# A Nanobody Meets the Strand Face of a DUF3237 Protein

Our target is a DUF3237 domain-containing protein from Phocaeicola, and the chain shown may be one domain of it. The site is mostly a strand surface, and it poses a mixed chemical problem. Isoleucines, valines, phenylalanines and a methionine offer a greasy face, but acids, asparagines and glutamines sit among them, and a glycine-bearing loop lies at one side. A binder has to cover the grease without stranding the polar groups.

Target sequence: MKEILTLIIFISNVFQVENDSVLVNMANFSGYAEGEYFKGDILPGAVDTQTVLPGGSTHLSARYMLKGIDQNEDSCHIYINNEVTSDTPKGYTQPTIVTDSRLLSSLITGKLVGKMDTTGGGFKIRIFVSGK

The binder is a nanobody, a single antibody domain that reaches its target with three loops, CDR1 to CDR3.

Starting binder sequence: QVQLQESGGGLVQAGGSLRLSCAASGSIFSSFTFDWDRQAPGKQRELVATINFNGRTKYADSVKGRFTISRDNAKNTVYLQMNSLKPEDTAVYYCNARVNFLSMPLPLYWGQGTQVTVSS

Modelled complex:
């Protein structure tokens, strides 16, 4: 697998609503991306939406926009929807990326996988392109 | 901007019971996973009990069957019911909150601690 992005994420605010059928958390976050192919910042409006159903079933979706510079020093945006479902292996995520960078688009040749970790009071997400 | 305040500690005879409370302020309580940790003099801090945001619990082997962690989202409070207390339960008890990004928790908020002393 080839690492294409490293994200550093800090939670800022959390909002919640609950009724008898569902609990929803929305966690705002900030942060940045670093690495060989892209450097940039997470734009305002980033949110991790966590839905919990009766019985404990969950769906997790972090949606955010990055603005920065790719390896060719071109300004670009990266949209990420990073999801965790019941089929997601523990410690992994399933990201979807949309970008106007030709360089980054050329690197995305297969399925994306995210790996989660912690660092310095925040979260680290490394995004890889899988060979299959 | 979450603050945690523990209360309910004190002196109790062996075999007795105490109920600790951890009141959360400043943010939405029910999105957090909470731990109770304890630290006895001269010892390392150890995990006692965990309750995640969906209510699932875990306990250290040394307290299973005697301690119960619970949460009341309406009151923004986590509880530790401690029964059948032993002198080795003597410690400062700390509440901490773990915030989640996707499926990964990170402890970001800590209380100041409450002293529990169990006399023989």

Numbers simply count along each chain, so they don't follow an antibody numbering scheme.

In the starting model, CDR3 does the work. Binder F101 lies against target I9, I11, F29, D48, A62, F123 and I125. Binder L102 covers L60, A62, V84, M116 and their neighbors, while its backbone hydrogen-bonds to D48. The backbone of N100 does the same with Q50. V99 rests on I11, M104 sits near M116 and F123, and L106 and L108 reach the glycine loop.

One caution before we start: structures and outcomes alike are computed, scored from a predicted interface, and no experiment has confirmed any of them.

## Variant 1: I28->N and F53->L

Two mutations, one in CDR1 and one in CDR2, go in together. The pair is predicted to strengthen binding, so it is carried forward as the best design so far.

In the old model, neither I28 nor F53 has a steady partner on the target. In the new one, N28 grazes S12 and N13, and L53 settles against V14 and Q16. Nearby, the unchanged S31 gains a side-chain hydrogen bond to the backbone of V14. A smaller greasy residue at 53 may simply fit this edge better, but the pair doesn't tell us which mutation matters.

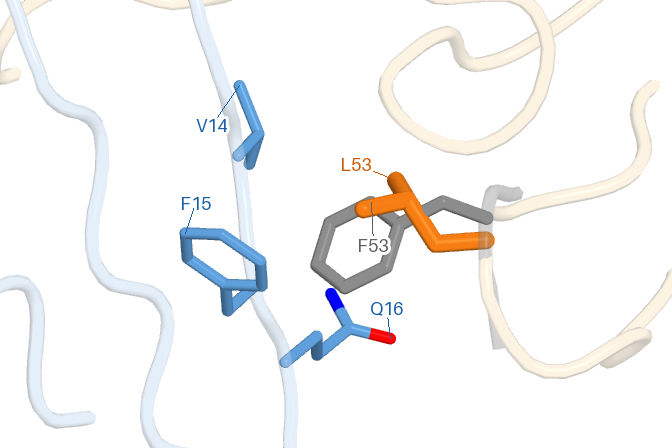
Close-up of F53->L beside target V14, F15 and Q16, with the old side chain in gray, the new one in orange and the target's residues in blue. These views use one predicted model apiece and draw its polar contacts as dashes; only those that persist from model to model count as bonds in the text.

## Variant 2: F101->V and M104->I

Both mutations are in CDR3, and both swap one hydrophobic residue for another. The double variant is expected to be a far weaker binder, and the best design so far stays as it is.

Before the change, F101 spans a broad patch from I9 and I11 across to M116, F123 and I125, and M104 touches M116, D117, T118 and F123. Afterward, the model can't place either new residue reliably. V is smaller than F and has no aromatic ring, so it probably covers less of that patch. M104->I may contribute too; nothing here separates them.

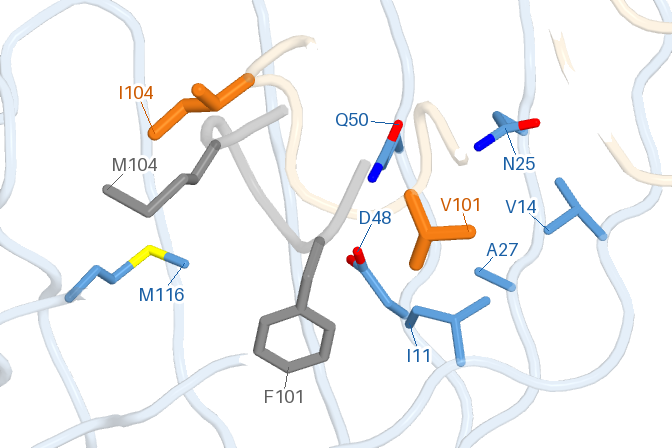
Close-up of F101->V and M104->I, the variant laid onto the earlier design's pose, with target I11, V14, N25, A27, D48, Q50 and M116.

## Variant 3: S103->G

This is a single mutation in CDR3, between L102 and M104. It outperforms the best design so far in silico and takes its place.

The local contacts don't explain why. S103 only brushes L60, V84 and M116, and G103 keeps just the light touch on L60. M104 also loses its contact with D117. The one visible gain is distant: N54, in CDR2, now hydrogen-bonds to Q16. Glycine is the smallest and most flexible residue, which may let the loop settle more easily, but that is only an inference.

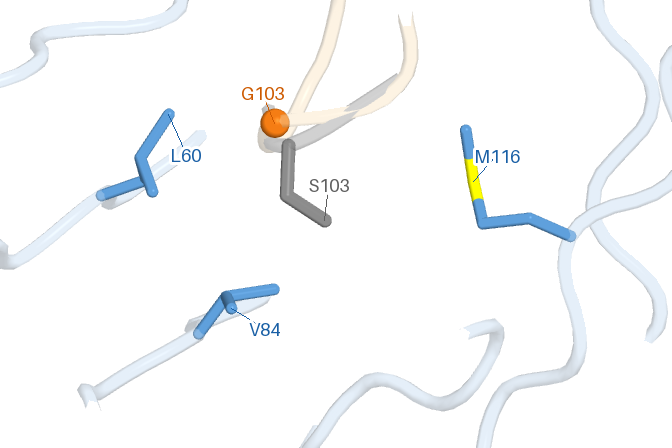
Close-up of S103->G near target L60, V84 and M116.

## Variant 4: L102->R and L106->F

Here a greasy CDR3 residue becomes a positively charged one, and another becomes aromatic. Together they are predicted to weaken binding severely, so neither is kept.

L102 starts out against L60, A62, V84 and M116, with D48 and N82 alongside, and L106 rests on G121, G122 and F123. The variant's model gives no trustworthy placement for R102 or F106. R might have been drawn to the acid at D48, yet a charge among so many hydrophobic neighbors is probably costly. How much F106 adds to the loss is unclear from this pair.

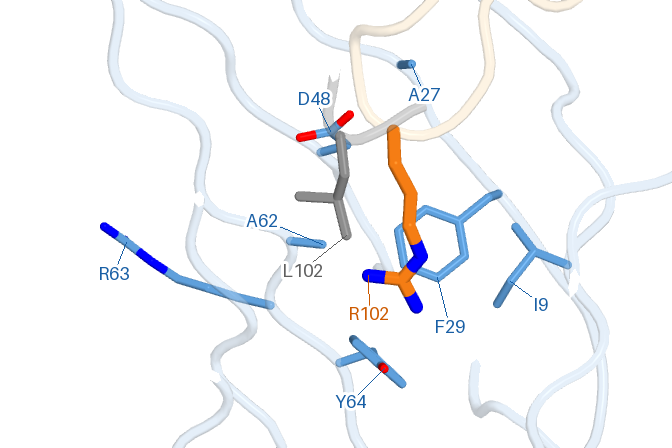
Close-up of L102->R, the variant laid onto the earlier design's pose, with target I9, A27, F29, D48, A62, R63 and Y64.

## Variant 5: F101->R and L106->Q

Now the charge goes to position 101, and L106 becomes polar. In silico, this variant underperforms by a wide margin, and the best design so far is unchanged.

F101 has the widest hydrophobic contact in the interface, and L106 covers the glycine loop and F123. Once both are replaced, the position of neither residue can be trusted. The likely problem is polarity: R and Q both put groups that prefer water where the target offers mainly grease. The two effects remain tangled.

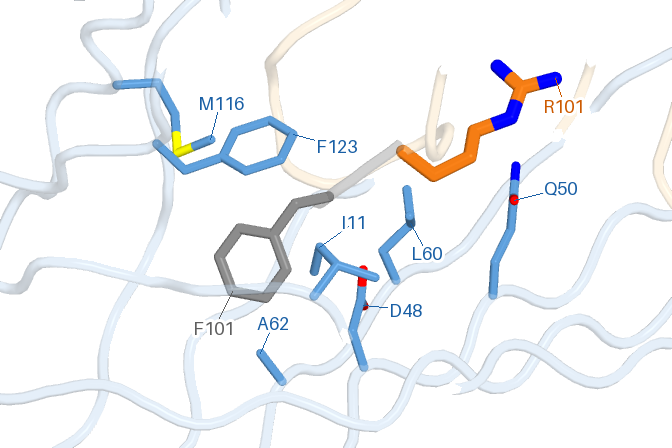
Close-up of F101->R, the variant laid onto the earlier design's pose, with target I11, D48, Q50, L60, A62, M116 and F123.

## Variant 6: N52->I and N100->T

One mutation is in CDR2 and the other in CDR3. The pair is predicted to stabilize the complex, and it becomes the best design so far.

N52 merely grazes Q16, while I52 lightly touches Q16, E18 and L23. N100 has loose contacts with I11, A27, D48 and F123; T100 trades them for a backbone hydrogen bond to Q50. Elsewhere, the side chain of N28 now bonds to the backbone of S12, and N54 picks up a backbone hydrogen bond to Q16 and another bond to E18. The richer polar network may account for the gain, though credit can't be divided between the mutations.

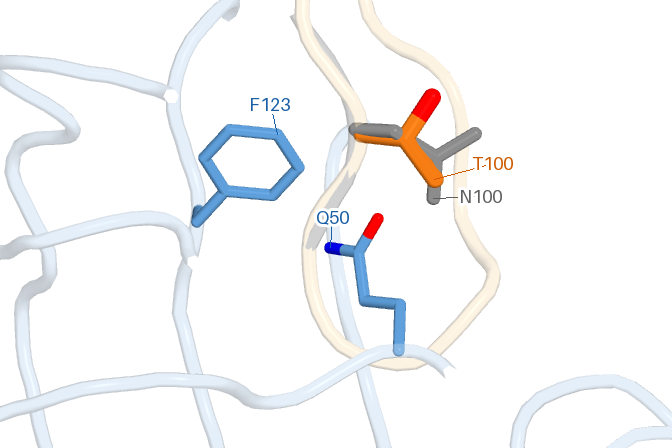
Close-up of N100->T near target Q50 and F123.

## Variant 7: T100->D

Position 100 is now tested alone, with a negative charge. The predicted binding is about the same, so T100 stays in the best design so far.

The backbone of D100 still hydrogen-bonds to Q50, just as T100's does. There are small additions nearby, with L102 reaching S61 and M104 reaching D117 and T118, but they bring no clear predicted benefit. D, like T, is fairly small and polar, which may be why the swap is tolerated.

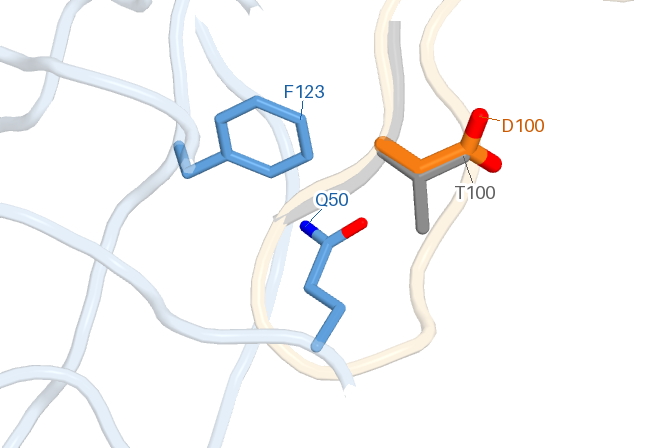
Close-up of T100->D near target Q50 and F123.

## Variant 8: T100->M

At the same position, the new side chain is long and hydrophobic. This mutation is predicted to destabilize the complex strongly, and it is dropped.

Notice that the backbone hydrogen bond to Q50 is still there. Keeping that bond is evidently not enough for a good prediction, and the listed contacts show no other loss. The greasy character of M is a plausible culprit, since this residue makes no hydrophobic contact to repay it.

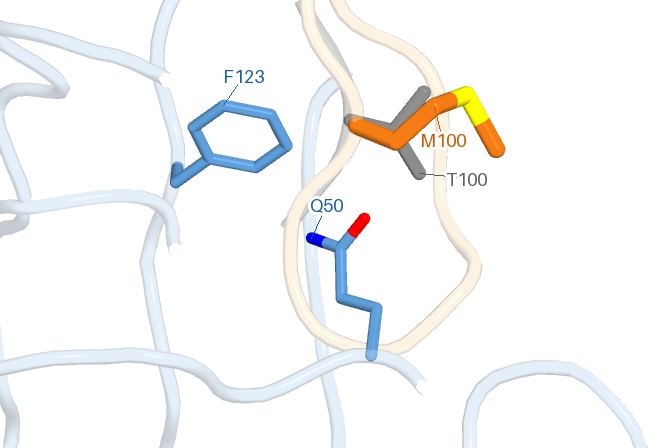
Close-up of T100->M near target Q50 and F123.

## Variant 9: I52->R and V99->I

A charge enters CDR2, while in CDR3 one aliphatic residue replaces another. The double variant is expected to bind far more weakly, and the best design so far holds.

I52 has only light contacts with Q16, E18 and L23, and V99 rests on I11 and F123. Neither replacement gets a dependable position in the new model. This one is hard to rationalize: R52 might have paired with the acid E18, and I is only slightly larger than V. The contacts offer no clear reason, and the pair hides which mutation does the harm.

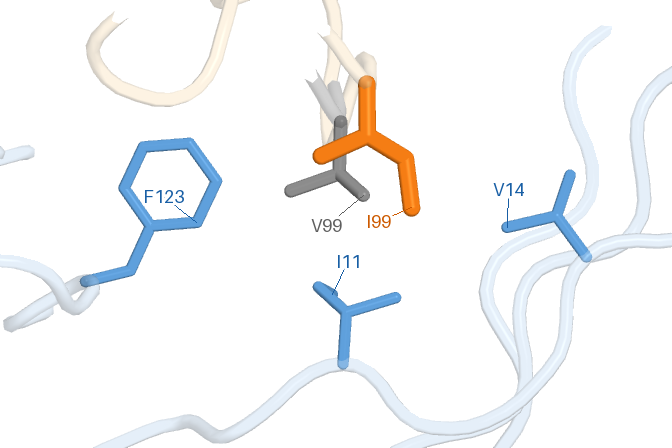
Close-up of V99->I near target I11, V14 and F123.

## Variant 10: T100->I

We return to position 100 with a branched side chain, close to T in shape but without its hydroxyl. It is predicted to weaken binding, so T100 remains.

Once more the backbone hydrogen bond to Q50 survives, so the contacts alone don't reveal the cause. Because I and T are similar in shape, lost polarity is a reasonable suspect.

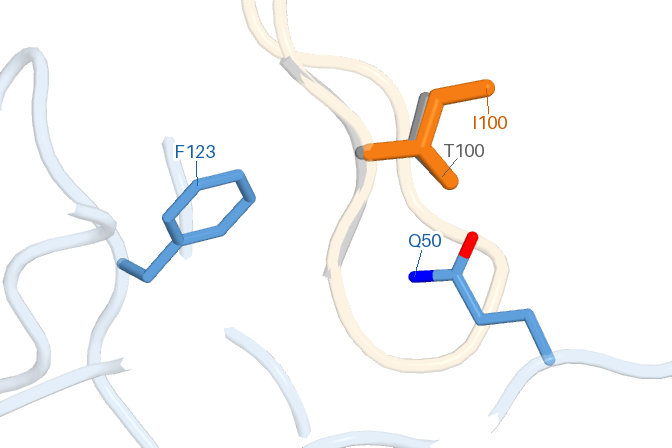
Close-up of T100->I near target Q50 and F123.

## Variant 11: I52->W and L102->V

A large aromatic residue goes into CDR2, and a CDR3 leucine is shortened. Predicted binding falls dramatically, and both mutations are discarded.

W52 has no lasting contact with the target, whereas I52 at least grazes it. V102 keeps its backbone hydrogen bond to D48, but its side chain now rests only on M116, having let go of D48, L60, A62, N82 and V84. M104 and L106 gain a few contacts, evidently too little to compensate. The shorter V probably can't cover the patch that L does, although W52 may share the blame.

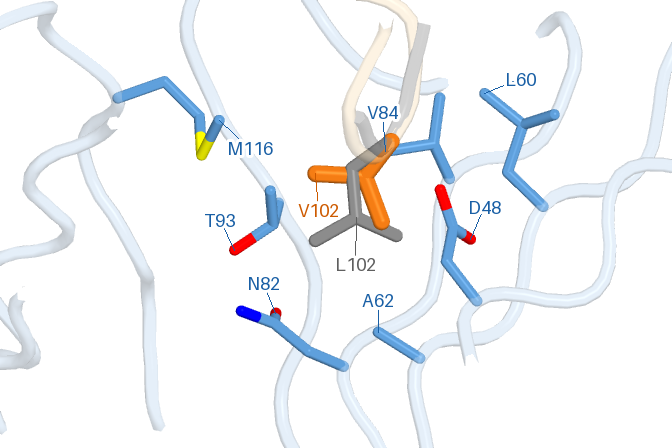
Close-up of L102->V near target D48, L60, A62, N82, V84, T93 and M116.

## Variant 12: L106->F

This mutation appeared earlier alongside L102->R; now it stands alone. It is expected to be a weaker binder, and L106 is retained.

On paper the contacts look slightly better: F106 still lies against G121, G122 and F123, and it adds T118. So the contact list doesn't explain the result. The extra bulk of the ring may fit poorly beside this loop, but that is a guess.

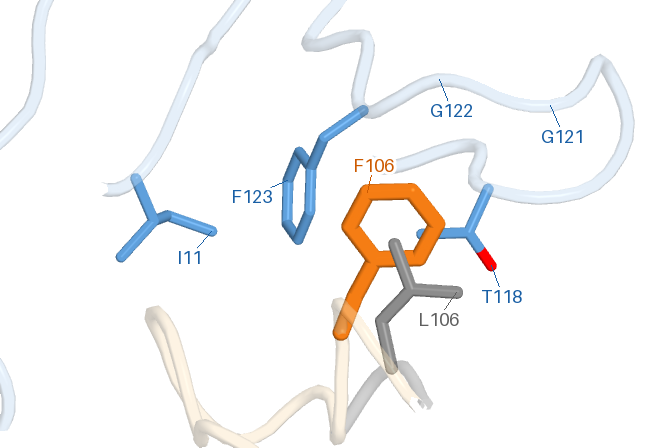
Close-up of L106->F near target I11, T118, G121, G122 and F123.

## Variant 13: S31->V and V99->D

CDR1 loses a hydroxyl, and CDR3 gains a negative charge. The complex is predicted to be heavily destabilized, leaving the best design so far untouched.

S31 touches N13 and V14, and its side chain hydrogen-bonds to the backbone of V14. V99 sits on I11 and F123. In the variant, both sites lose a reliable modelled position. The chemistry runs the wrong way twice, since V31 can't form a side-chain hydrogen bond and D99 sets a charge against grease, but the share of each is unknown.

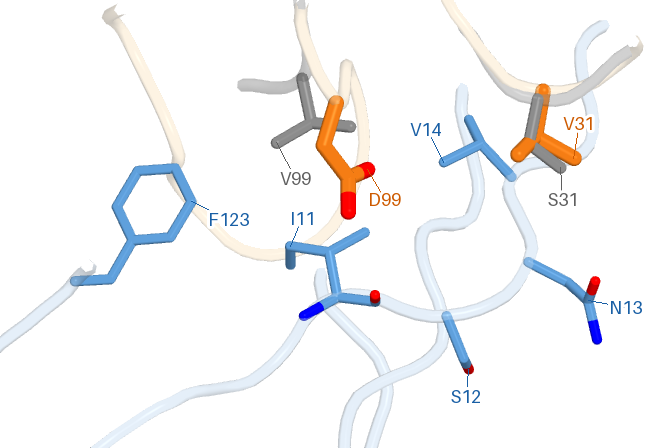
Close-up of S31->V and V99->D, the variant laid onto the earlier design's pose, with target I11, S12, N13, V14 and F123.

## Variant 14: S31->G and F101->W

S31 loses its side chain altogether, while F101 becomes a larger aromatic. This pair underperforms badly in silico and is not carried forward.

G31 has no side chain with which to keep the hydrogen bond to V14. W101 stays aromatic and hydrophobic, yet the model finds no settled place for it where F101 spans I9, I11, F29 and their neighbors. W may be too large for that spot, but the loss at S31 could matter as much.

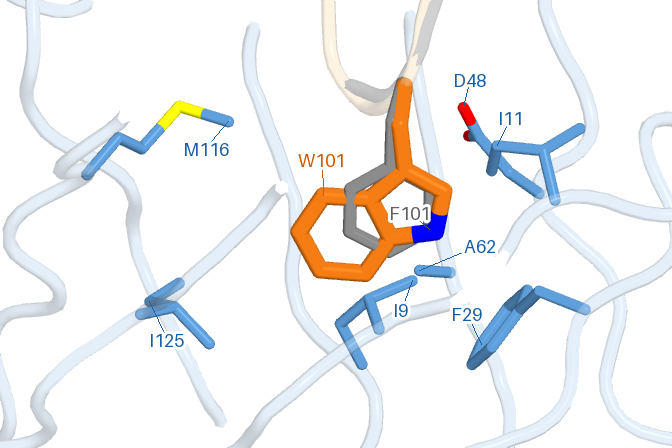
Close-up of F101->W near target I9, I11, F29, D48, A62, M116 and I125.

## Variant 15: T100->S

The last variant trims T100 by one methyl group and keeps the hydroxyl. Predicted binding barely moves, so the best design so far doesn't change.

S100 makes the same backbone hydrogen bond to Q50. The lost methyl seems to matter little, in keeping with a position where a small polar side chain is enough.

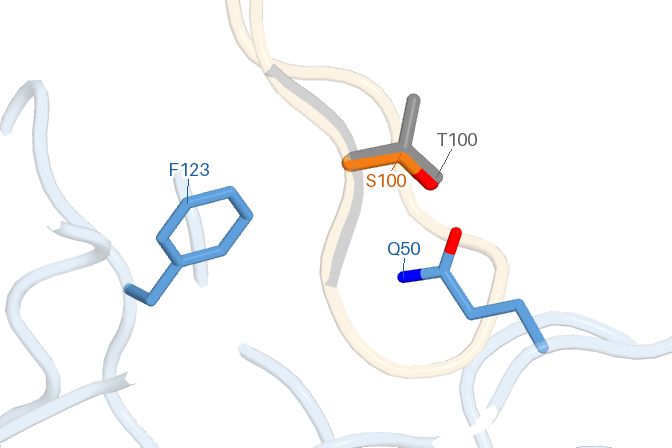
Close-up of T100->S near target Q50 and F123.

## The design that comes out on top

The overall best is the design reached at variant 6. It carries I28->N, N52->I, F53->L, N100->T and S103->G, and it is predicted to bind far more strongly than the starting design.

Final binder sequence: QVQLQESGGGLVQAGGSLRLSCAASGSNFSSFTFDWDRQAPGKQRELVATIILNGRTKYADSVKGRFTISRDNAKNTVYLQMNSLKPEDTAVYYCNARVTFLGMPLPLYWGQGTQVTVSS

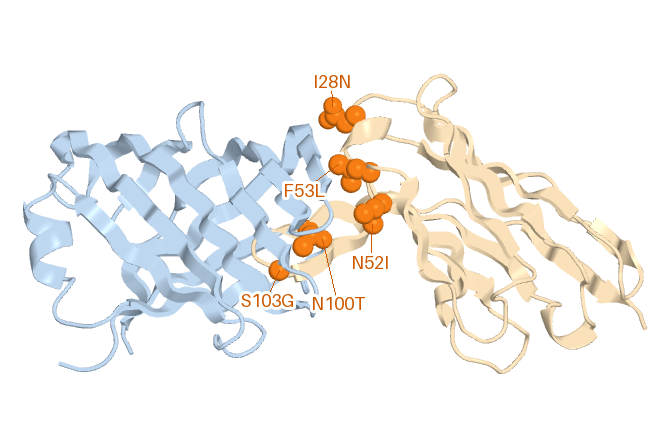
The whole final complex, with the target in pale blue, the binder in pale orange and the side chains that differ from the start as orange spheres.

## What this target wants from a binder

The predictions favor a greasy CDR3 core flanked by polar contacts from CDR1 and CDR2.

At the center, they favor F at 101, lying across I9, I11, F29, A62, F123 and I125. V, R and W all coincide with large predicted losses there, though always with a second mutation. L at 102 suits the patch around L60, A62, V84 and M116; R and V fare badly, again in pairs. V99 on I11 and F123, and M104 on M116, also look worth keeping, with the same doubt.

Beside the glycine loop, L at 106 is favored. F is worse even alone, and Q fails in company. At 103, G is predicted to beat S in a direct test.

Position 100 gives the cleanest lesson. Its backbone bonds to Q50 whichever residue is tried in the final design, but T, S and D score alike while I and M score worse. The predictions favor something small and polar here.

At the edge, they favor polar side chains that can reach the strand: N28 to the backbone of S12, S31 to the backbone of V14, and N54 to Q16 and E18, while R56 forms a salt bridge with E18. L53 adds a modest greasy contact with V14. I52 arrived in a winning pair, and R and W there appear only in losing ones, so its own value is unsettled.

What to avoid, then, is charge in the greasy center, bulk beside the glycine loop and grease at position 100. And don't judge a mutation by its contacts alone: several variants here keep theirs and are still predicted to bind less well.